An arginine in a loop, flanked by a glycine and a run of leucines and prolines, marks the binding site on this bacterial PIN domain-containing protein. The binder is an antibody Fv, with its heavy chain (HC) and light chain (LC) each numbered sequentially. All structures and binding outcomes here are computed, not measured.

Target sequence: MRALLDTHVFLWLQTVPERLGAHLDMLADPQTELLVSAASSWEIAVKYALGRLPLPESPERWTPERIRAIGAQPISIEHGHVLAVAALPRLHRDPFDRVLVAQALVLDATLTTADEVLTRYPARTLLVGGRA

Starting design: VH: QVQLVQSGAEVKKPGASVKVSCKAFGYTFTSRNIHWVRQAPGQGLEWVGWIRPSDGASNYAQKFQGRVTMTRDTSISTAYMELSRLRSDDTAVYYCARDALIELPLPIWGQGTMVTVSS VL: DIQMTQSPSSVSASVGDRVTIACRASESIEDDLNWYQQRPGKAPQLLIYAADWLQSGVPSRFSGSGSGTDFTLTINSLQPEDFATYYCQQDYEFPFTFGGGTKLEIK

A model of the two together, with the target as the first chain:
């Protein structure tokens, strides 16, 4: 499986992987290809600057190291990815999430997310991090 | 053990300034933000602001803008909150608190510092 | 700023009772709602975060529920140590804001 991680799932893997529950085993499986988008790096940088995302060091050092540490492939944002956002239904307004959905479609990846609204988009999704 | 230890009680006159300290133990001081929250006697909790110890960035509630300054000394793992032009309604217990990694709840609190402003 | 409204402001209850405390946000805060317990003369202690996640070391008789604007803290089988003041707090945006508190007293 090619798992495109949304930003929260990427962050939980670093900090509180137990929130992933039974899905942690699948994400840790060597046959699962983990993908982390530059859209997530952008969201992390914005939230860190605003004080909304406490990190042990600046995101330009932290984020690449954590992507490498979990063996994930960093995925660039291309013009075709962001332009595909225009065809998405207007289910919510978060621009980072909408880019991730578009990338999952274009790259034929499974968007692994904690946000139920993302499961309503036409991309293949895996909902994780349900509350017990 | 992770803990925050604050400086002792202060008594000040109106118009003075106060500087409260918050020393961190048991974790890497630069890895989490320090928030300041106050509580007037018999009243609820009021957020004052935060400081990021790694670079000194800060954010203050609008009510305190211009009167509060948050600083830190990373060599001694200590955060500071200074409140100037004190008034009697600044009388409160001032708490420092640390947020969690990635998450914003405040799991770790200092013991509080009573600041009394009286003429 | 997001206003947080707690009700009731106080409640009298007996050991063994079930108590509920309500918290309402002036606009949607999704699940970004925390509950704190404060004993007299002590710092607040985190009980519940993200609406319904129990903080480590907190007894299972405490639970949280809700999302959006309406949230509830429930204490099942009240114990003597639970007589304290309870605050909700949103961390959806700065400034962080707290409810006015609910004082839980022995009947």
């Amino acid at each position: 499986m090619r798992a495109l991680l949304d930003t929260h799932v990427f962050l939980w893997l670093q900090t509180v992987p137990e929130r992933l529950g039974a899905h942690l085993d699948m994400l840790a499986d060597p046959q699962t290809e983990l993908l982390v988008s530059a859209a997530s790096s952008w969201e992390i940088a914005v939230k860190y600057a605003l004080g909304r995302l406490p990190l042990p060091e600046s995101p330009e050092r932290w984020t690449p190291e954590r992507i490498r540490a979990i063996g994930a492939q960093p995925i660039s944002i291309e013009h075709g990815h962001v332009l595909a956002v225009a065809a998405l239904p207007r289910l919510h307004r978060d621009p980072f999430d909408r880019v991730l959905v578009a990338q999952a479609l274009v790259l034929d990846a499974t968007l692994t997310t904690a946000d139920e609204v993302l499961t309503r988009y036409p991309a293949r999704t895996l909902l994780v991090g349900g509350r017990a | 053990q992770v803990q925050l230890v604050q400086s002792g009680a202060e008594v000040k006159k109106p118009g003075a300034s106060v500087k409260v300290s918050c020393k961190a133990f048991g974790y890497t001081f630069t890895s989490r933000n320090i928030h300041w929250v106050r509580q007037a006697p018999g009243q609820g909790l009021e957020w004052v602001g935060w400081i990021r110890p790694s670079d000194g960035a800060s954010n203050y509630a609008q009510k305190f803008q211009g009167r509060v300054t948050m600083t830190r000394d990373t060599s001694i793992s200590t955060a500071y909150m200074e409140l100037s032009r004190l008034r009697s309604d600044d009388t409160a217990v001032y708490y420092c608190a640390r947020d969690a990694l990635i998450e914003l709840p405040l799991p770790i609190w200092g013991q509080g510092t009573m600041v009394t402003v009286s003429s | 700023d997001i206003q947080m409204t707690q009700s009731p402001s106080s409640v009298s209850a007996s050991v063994g009772d079930r108590v509920t405390i309500a918290c309402r946000a002036s606009e949607s805060i999704e699940d970004d709602l925390n509950w704190y317990q404060q004993r007299p003369g002590k710092a607040p202690q985190l009980l519940i975060y993200a609406a319904d996640w129990l903080q480590s070391g907190v007894p299972s008789r405490f639970s949280g529920s809700g999302s959006g604007t309406d949230f509830t803290l429930t204490i099942n089988s009240l114990q003597p140590e639970d007589f304290a003041t309870y605050y909700c707090q949103q961390d959806y945006e700065f400034p962080f804001t707290f409810g006015g508190g609910t004082k839980l007293e022995i009947k």

That arginine is target R52, and its loop, G51 to P56, meets all three HC binding loops and CDR-L3. Elsewhere, target R19 forms a salt bridge with HC E103, and target R131 with LC D31 and D52. Each variant is built on and compared with the baseline, the best design so far.

Suppose someone swaps in HC R52→K and LC D91→N. Is that an upgrade for binding? No, it is a large predicted downgrade. The HC arginine lies against target Y48 and hydrogen-bonds to its backbone, while LC D91 makes a backbone hydrogen bond to target R52. Lysine keeps the charge but lacks arginine's flat guanidinium group, which may matter, though the variant has no reliable pose to inspect.

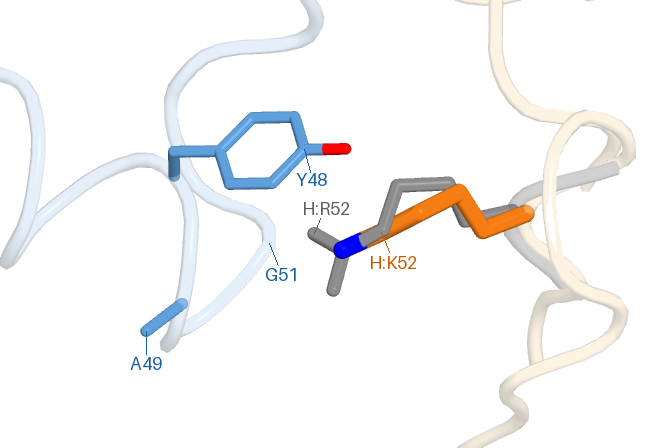
HC R52→K beside target Y48, A49 and G51, with the old side chain gray, the new one orange and the target blue. Each close-up shows one of several predicted models, with close polar atoms joined by dashes; the text counts only contacts that most of the models share.

Should you expect LC D52→R, Y92→E and F94→E to boost binding? No, expect a steep decline. In the baseline, LC D52 pairs with target R131, LC Y92 bonds through its backbone to target R52, and LC F94 covers target G51 and R52. The new arrangement is uncertain, but reversing a paired charge and replacing an aromatic surface with an acid could both hurt.

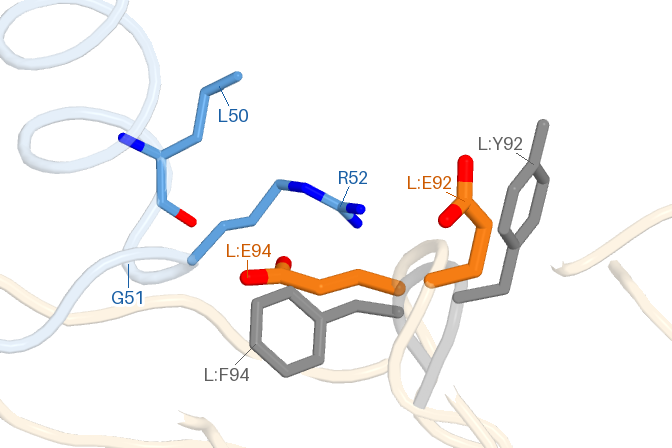
LC F94→E and Y92→E near target L50, G51 and R52.

Would a variant with HC W50→Y, A100→I and I102→M outcompete the baseline? No, it is predicted to lose badly. Beforehand, HC W50 rests on target G51, HC A100 grazes target P54, and HC I102 nestles among target L11, T15, L53 and W62. No trustworthy pose emerges afterward. The replacements are all largely hydrophobic, so shape may be the problem.

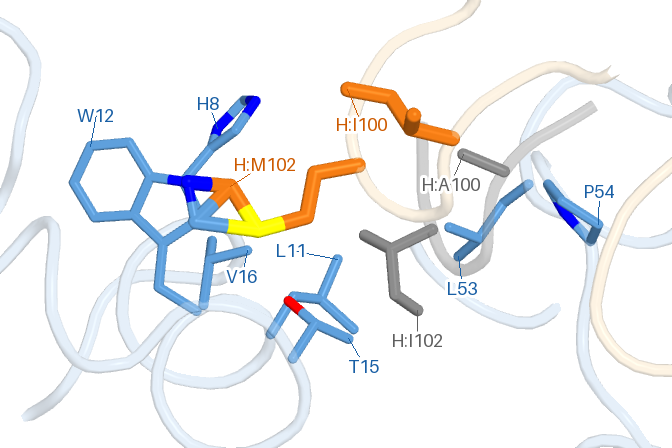
HC I102→M and A100→I with target L11, T15, L53 and P54.

Does a variant with HC I102→G and LC E93→T gain or lose affinity? Neither; predicted affinity is about the same, and the baseline stays. Glycine gives up the isoleucine's hydrophobic contacts but keeps its backbone-to-backbone hydrogen bond with target P54. LC 93 only brushes target R52 either way. Apparently the isoleucine side chain contributes less than its contacts suggest.

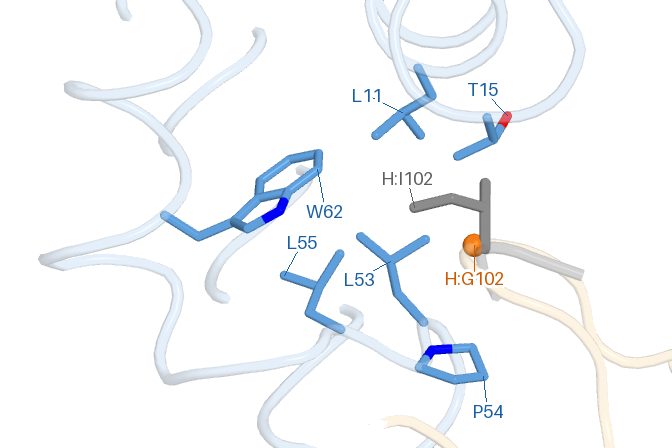
HC I102→G among target L11, T15, L53, P54 and W62.

Suppose HC N33→Q and LC Y92→D go in. Is that an upgrade? Yes, a predicted upgrade, and this becomes the baseline. The asparagine hardly reaches target G51, whereas glutamine, one methylene longer, touches it and hydrogen-bonds to its backbone. LC 92 keeps its backbone bond to target R52. The new bond is a plausible cause, although the two substitutions are not tested separately.

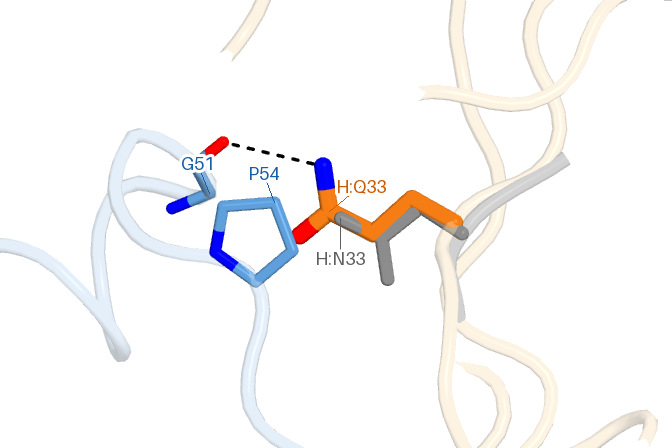
HC N33→Q beside target G51 and P54.

Should you expect a boost from HC R52→S, I102→W and E103→I? No, expect a sharp drop. Serine is probably too short to replace the arginine at target Y48, and isoleucine cannot keep the glutamate's salt bridge to target R19. Tryptophan may also crowd target L11, T15 and L53. Without a dependable pose, these remain inferences.

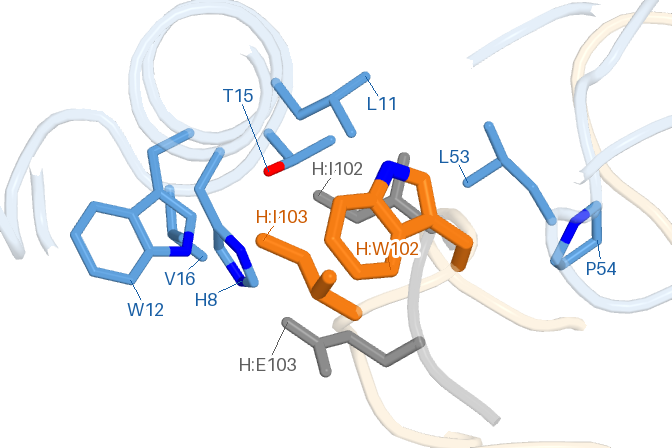
HC I102→W and E103→I with target L11, W12, T15 and L53.

Would a variant with LC D52→W, W53→R and D92→E outcompete the baseline? Yes, it is predicted to, and all three substitutions carry forward. LC 52 trades its salt bridge with target R131 for a broad ring against target G130 and R131. LC 53 leaves target R131 and hydrogen-bonds to the target G129 backbone, while pressing close to the like-charged target R19. LC Y49 loses its packing against that arginine, and LC 92 keeps its backbone bond. The new contacts near the target's tail may outweigh the electrostatic cost.

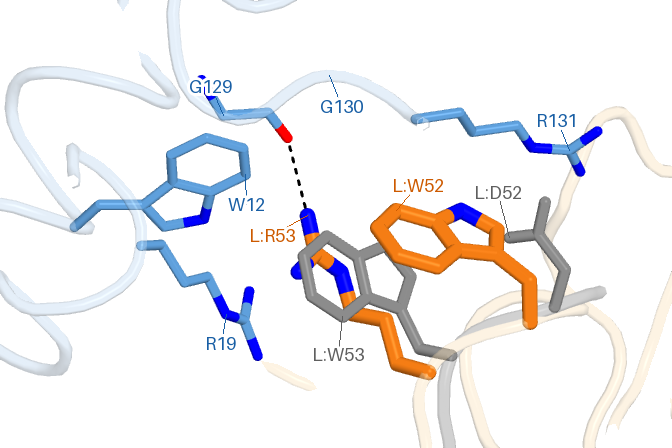
LC W53→R and D52→W near target R19, G129, G130 and R131.

Do LC Y49→D and W52→Y raise or lower affinity? Neither; computed affinity is roughly level, so the baseline stands. Framework position LC 49 loses its hydrogen bond to target R19, and the smaller ring at LC 52 reaches target R131 but not G130. LC R53 lets go of target G129, while LC D91 gains a backbone bond to target R52, perhaps offsetting the losses.

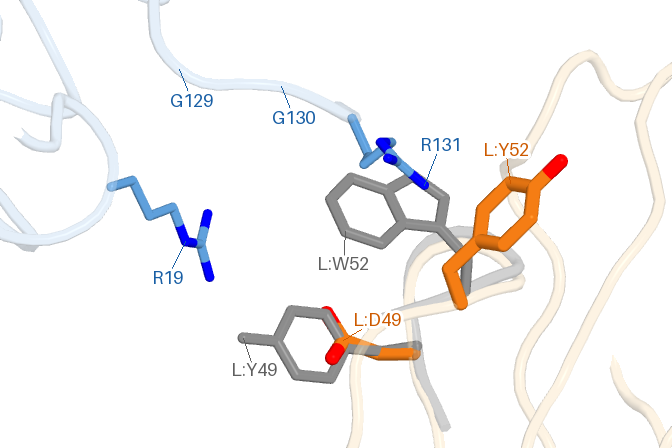
LC W52→Y and Y49→D with target R19, G130 and R131.

Suppose the substitutions are HC D99→N, HC L101→E and LC R53→W. Is that an upgrade? Yes, modelled binding improves, making this the baseline. HC 99 stays against target P54, and HC 101 keeps target T15 but releases L55 and P56. The restored LC W53 lies on target R19, without the bond to G129. HC I102 gains target P56 and W62 while losing L11 and its bond to P54, and HC Q33 loses its packing against target G51. Relief of charge repulsion at target R19 could explain the gain, but no substitution is isolated.

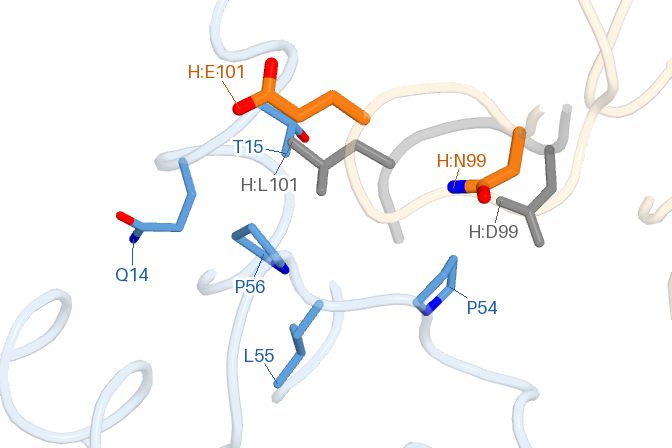
HC L101→E and D99→N near target T15, P54, L55 and P56.

Should you expect HC W50→N and LC W52→R to boost binding? No, expect a large decline. The small asparagine only skims target G51. The new arginine bonds to the target G129 backbone, but gives up the ring's contacts with target G130 and R131 and puts a positive charge beside the latter. Lost aromatic surface and repulsion probably outweigh LC Y49's renewed packing against target R19.

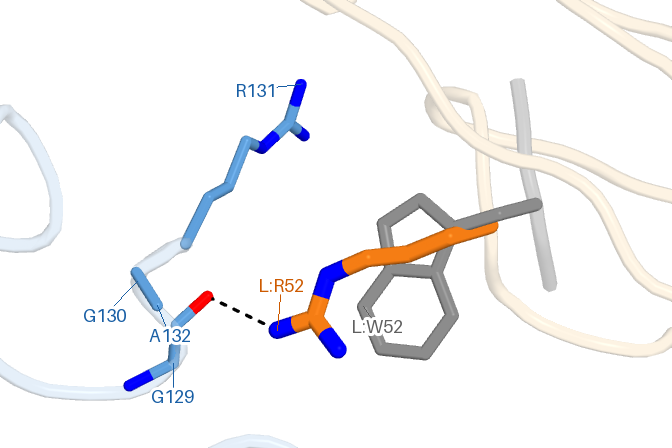
LC W52→R beside target G129, G130, R131 and A132.

Would HC R52→F with LC E93→D and F94→Q outcompete the baseline? No, the prediction is a heavy loss. A phenylalanine side chain cannot hydrogen-bond to the target Y48 backbone, and glutamine offers no ring to cover target G51 and R52. LC 93 has little contact to lose. The variant cannot be placed with confidence, so the blame stays unassigned.

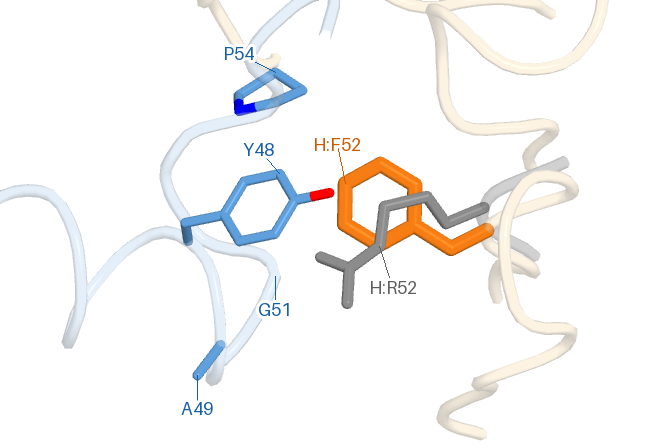
HC R52→F with target Y48, A49, G51 and P54.

Does a variant with HC R52→P, LC Y49→K and LC W52→L gain or lose affinity? It loses a great deal of predicted affinity. Proline drops the contacts with target Y48, and lysine brings a like charge close to target R19, which the tyrosine only grazes in this baseline. Leucine keeps target R131 but not G130, and LC F94 slips off target R52. Several patches seem to weaken together.

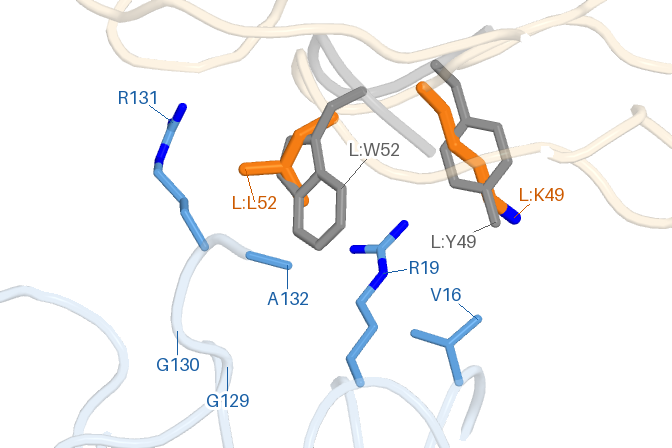
LC W52→L and Y49→K near target R19, G130 and R131.

Suppose someone introduces HC S31→G and LC E93→I. Is that an upgrade? No, a predicted downgrade. Serine sits against target P56, whereas glycine makes only glancing contact with target P54, L55 and P56. LC 93 remains at the fringe of target R52. The small serine contact may be useful, though a cost from the isoleucine cannot be excluded.

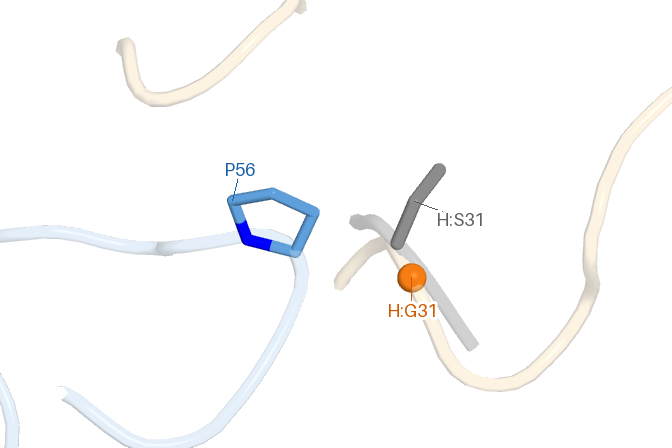
HC S31→G beside target P56.

Should you expect HC N99→D and L104→G to strengthen binding? No, expect it to fall a long way. Both baseline residues touch target P54, and the leucine also meets target R52. The variant's pose is unresolved. Since earlier baselines accommodate aspartate at HC 99, suspicion falls on the glycine, which removes hydrophobic surface and may loosen CDR-H3.

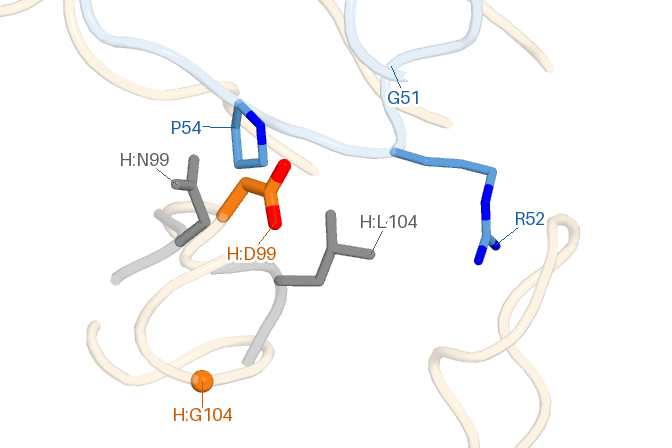
HC L104→G and N99→D, laid onto the earlier design's pose, with target G51, R52 and P54.

Would HC S31→R, HC I102→F and LC F94→H beat the baseline? No, this variant is predicted to trail far behind. Arginine still touches target P56. The new phenylalanine keeps target T15, L55, P56 and W62 but misses L53, and HC E101 loses target T15. Histidine only brushes target L50, G51 and R52, where LC F94 sits closely on the latter two. A poorer fit along the loop is a reasonable reading.

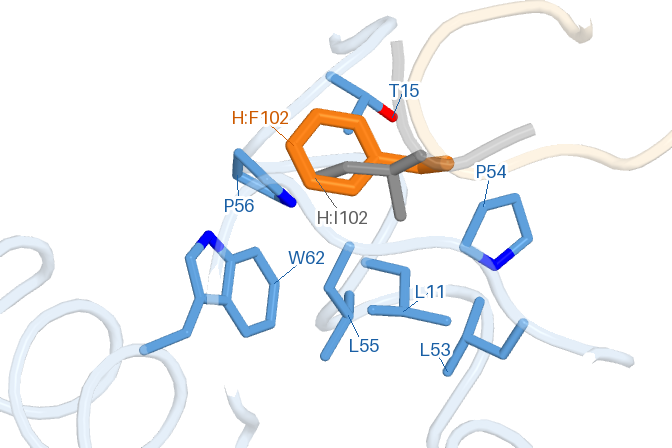
HC I102→F among target T15, L53, L55, P56 and W62.

Is affinity gained or lost with HC W50→T, HC N99→I and LC E92→W? It is lost, by a wide computed margin. The baseline residues meet target G51, P54 and R52, respectively. Threonine may leave a gap, while branched isoleucine and bulky tryptophan may crowd the loop, but there is no credible pose to confirm this.

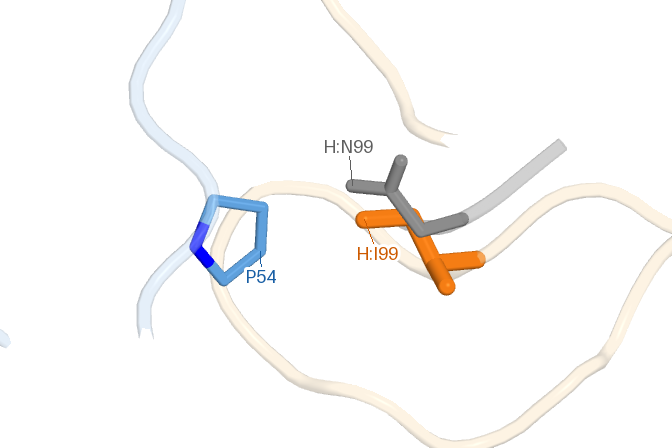
HC N99→I beside target P54.

Suppose HC R52→T, N99→I and E101→N are swapped in. Is that an upgrade? No, a severe predicted downgrade. The outgoing residues touch target Y48, P54 and T15, respectively, and their replacements cannot be located reliably. Threonine's short reach is one possible cause, consistent with the other variants that remove this arginine.

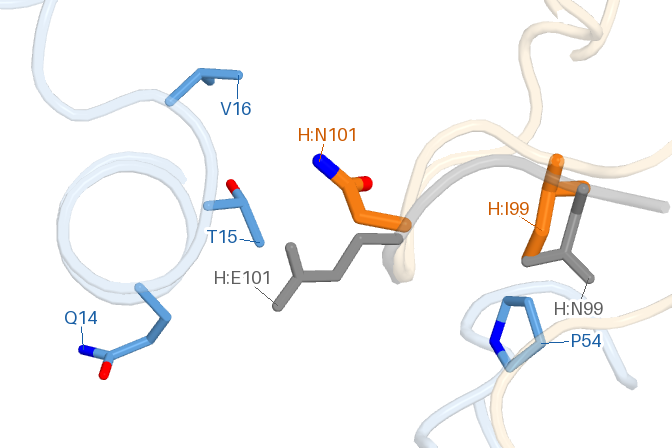
HC E101→N and N99→I near target Q14, T15, V16 and P54.

The best design overall carries HC N33→Q, D99→N and L101→E with LC D52→W and Y92→E, and is predicted to bind far better than the start, with a confidently modelled interface.

Final design: VH: QVQLVQSGAEVKKPGASVKVSCKAFGYTFTSRQIHWVRQAPGQGLEWVGWIRPSDGASNYAQKFQGRVTMTRDTSISTAYMELSRLRSDDTAVYYCARNAEIELPLPIWGQGTMVTVSS VL: DIQMTQSPSSVSASVGDRVTIACRASESIEDDLNWYQQRPGKAPQLLIYAAWWLQSGVPSRFSGSGSGTDFTLTINSLQPEDFATYYCQQDEEFPFTFGGGTKLEIK

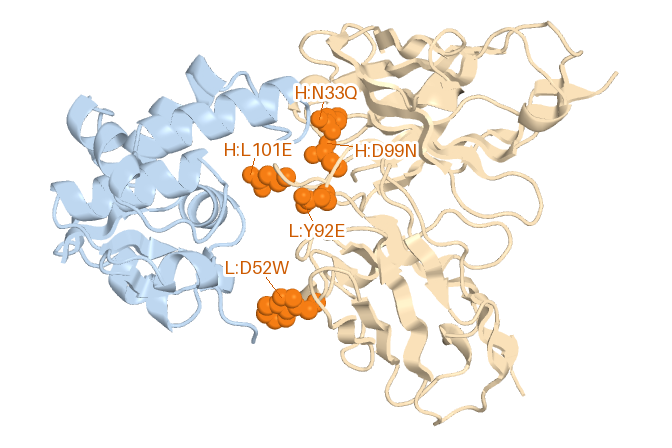
The whole final complex, with the target pale blue, the binder pale orange and side chains that differ from the start as orange spheres.

The predictions favor a binder that closely follows the target's G51 to P56 loop: tryptophan at HC 50, phenylalanine at LC 94, leucine at HC 104 and serine at HC 31. They also favor polar side chains that reach the target's backbone, namely glutamine at HC 33 for target G51 and arginine at HC 52 for target Y48. Target R19 is met by glutamate at HC 103 and tryptophan at LC 53, and target R131 by an aromatic ring at LC 52. LC 92 bonds through its backbone and accommodates tyrosine or either acid.

The same predictions argue against replacing HC R52, HC W50 or LC F94, and against methionine or large rings at HC 102, where isoleucine fits and glycine is tolerated in the starting design. Positive charge near the target's arginines calls for caution, although one improved variant carries it. Because every variant combines substitutions, these preferences for individual positions remain inferences.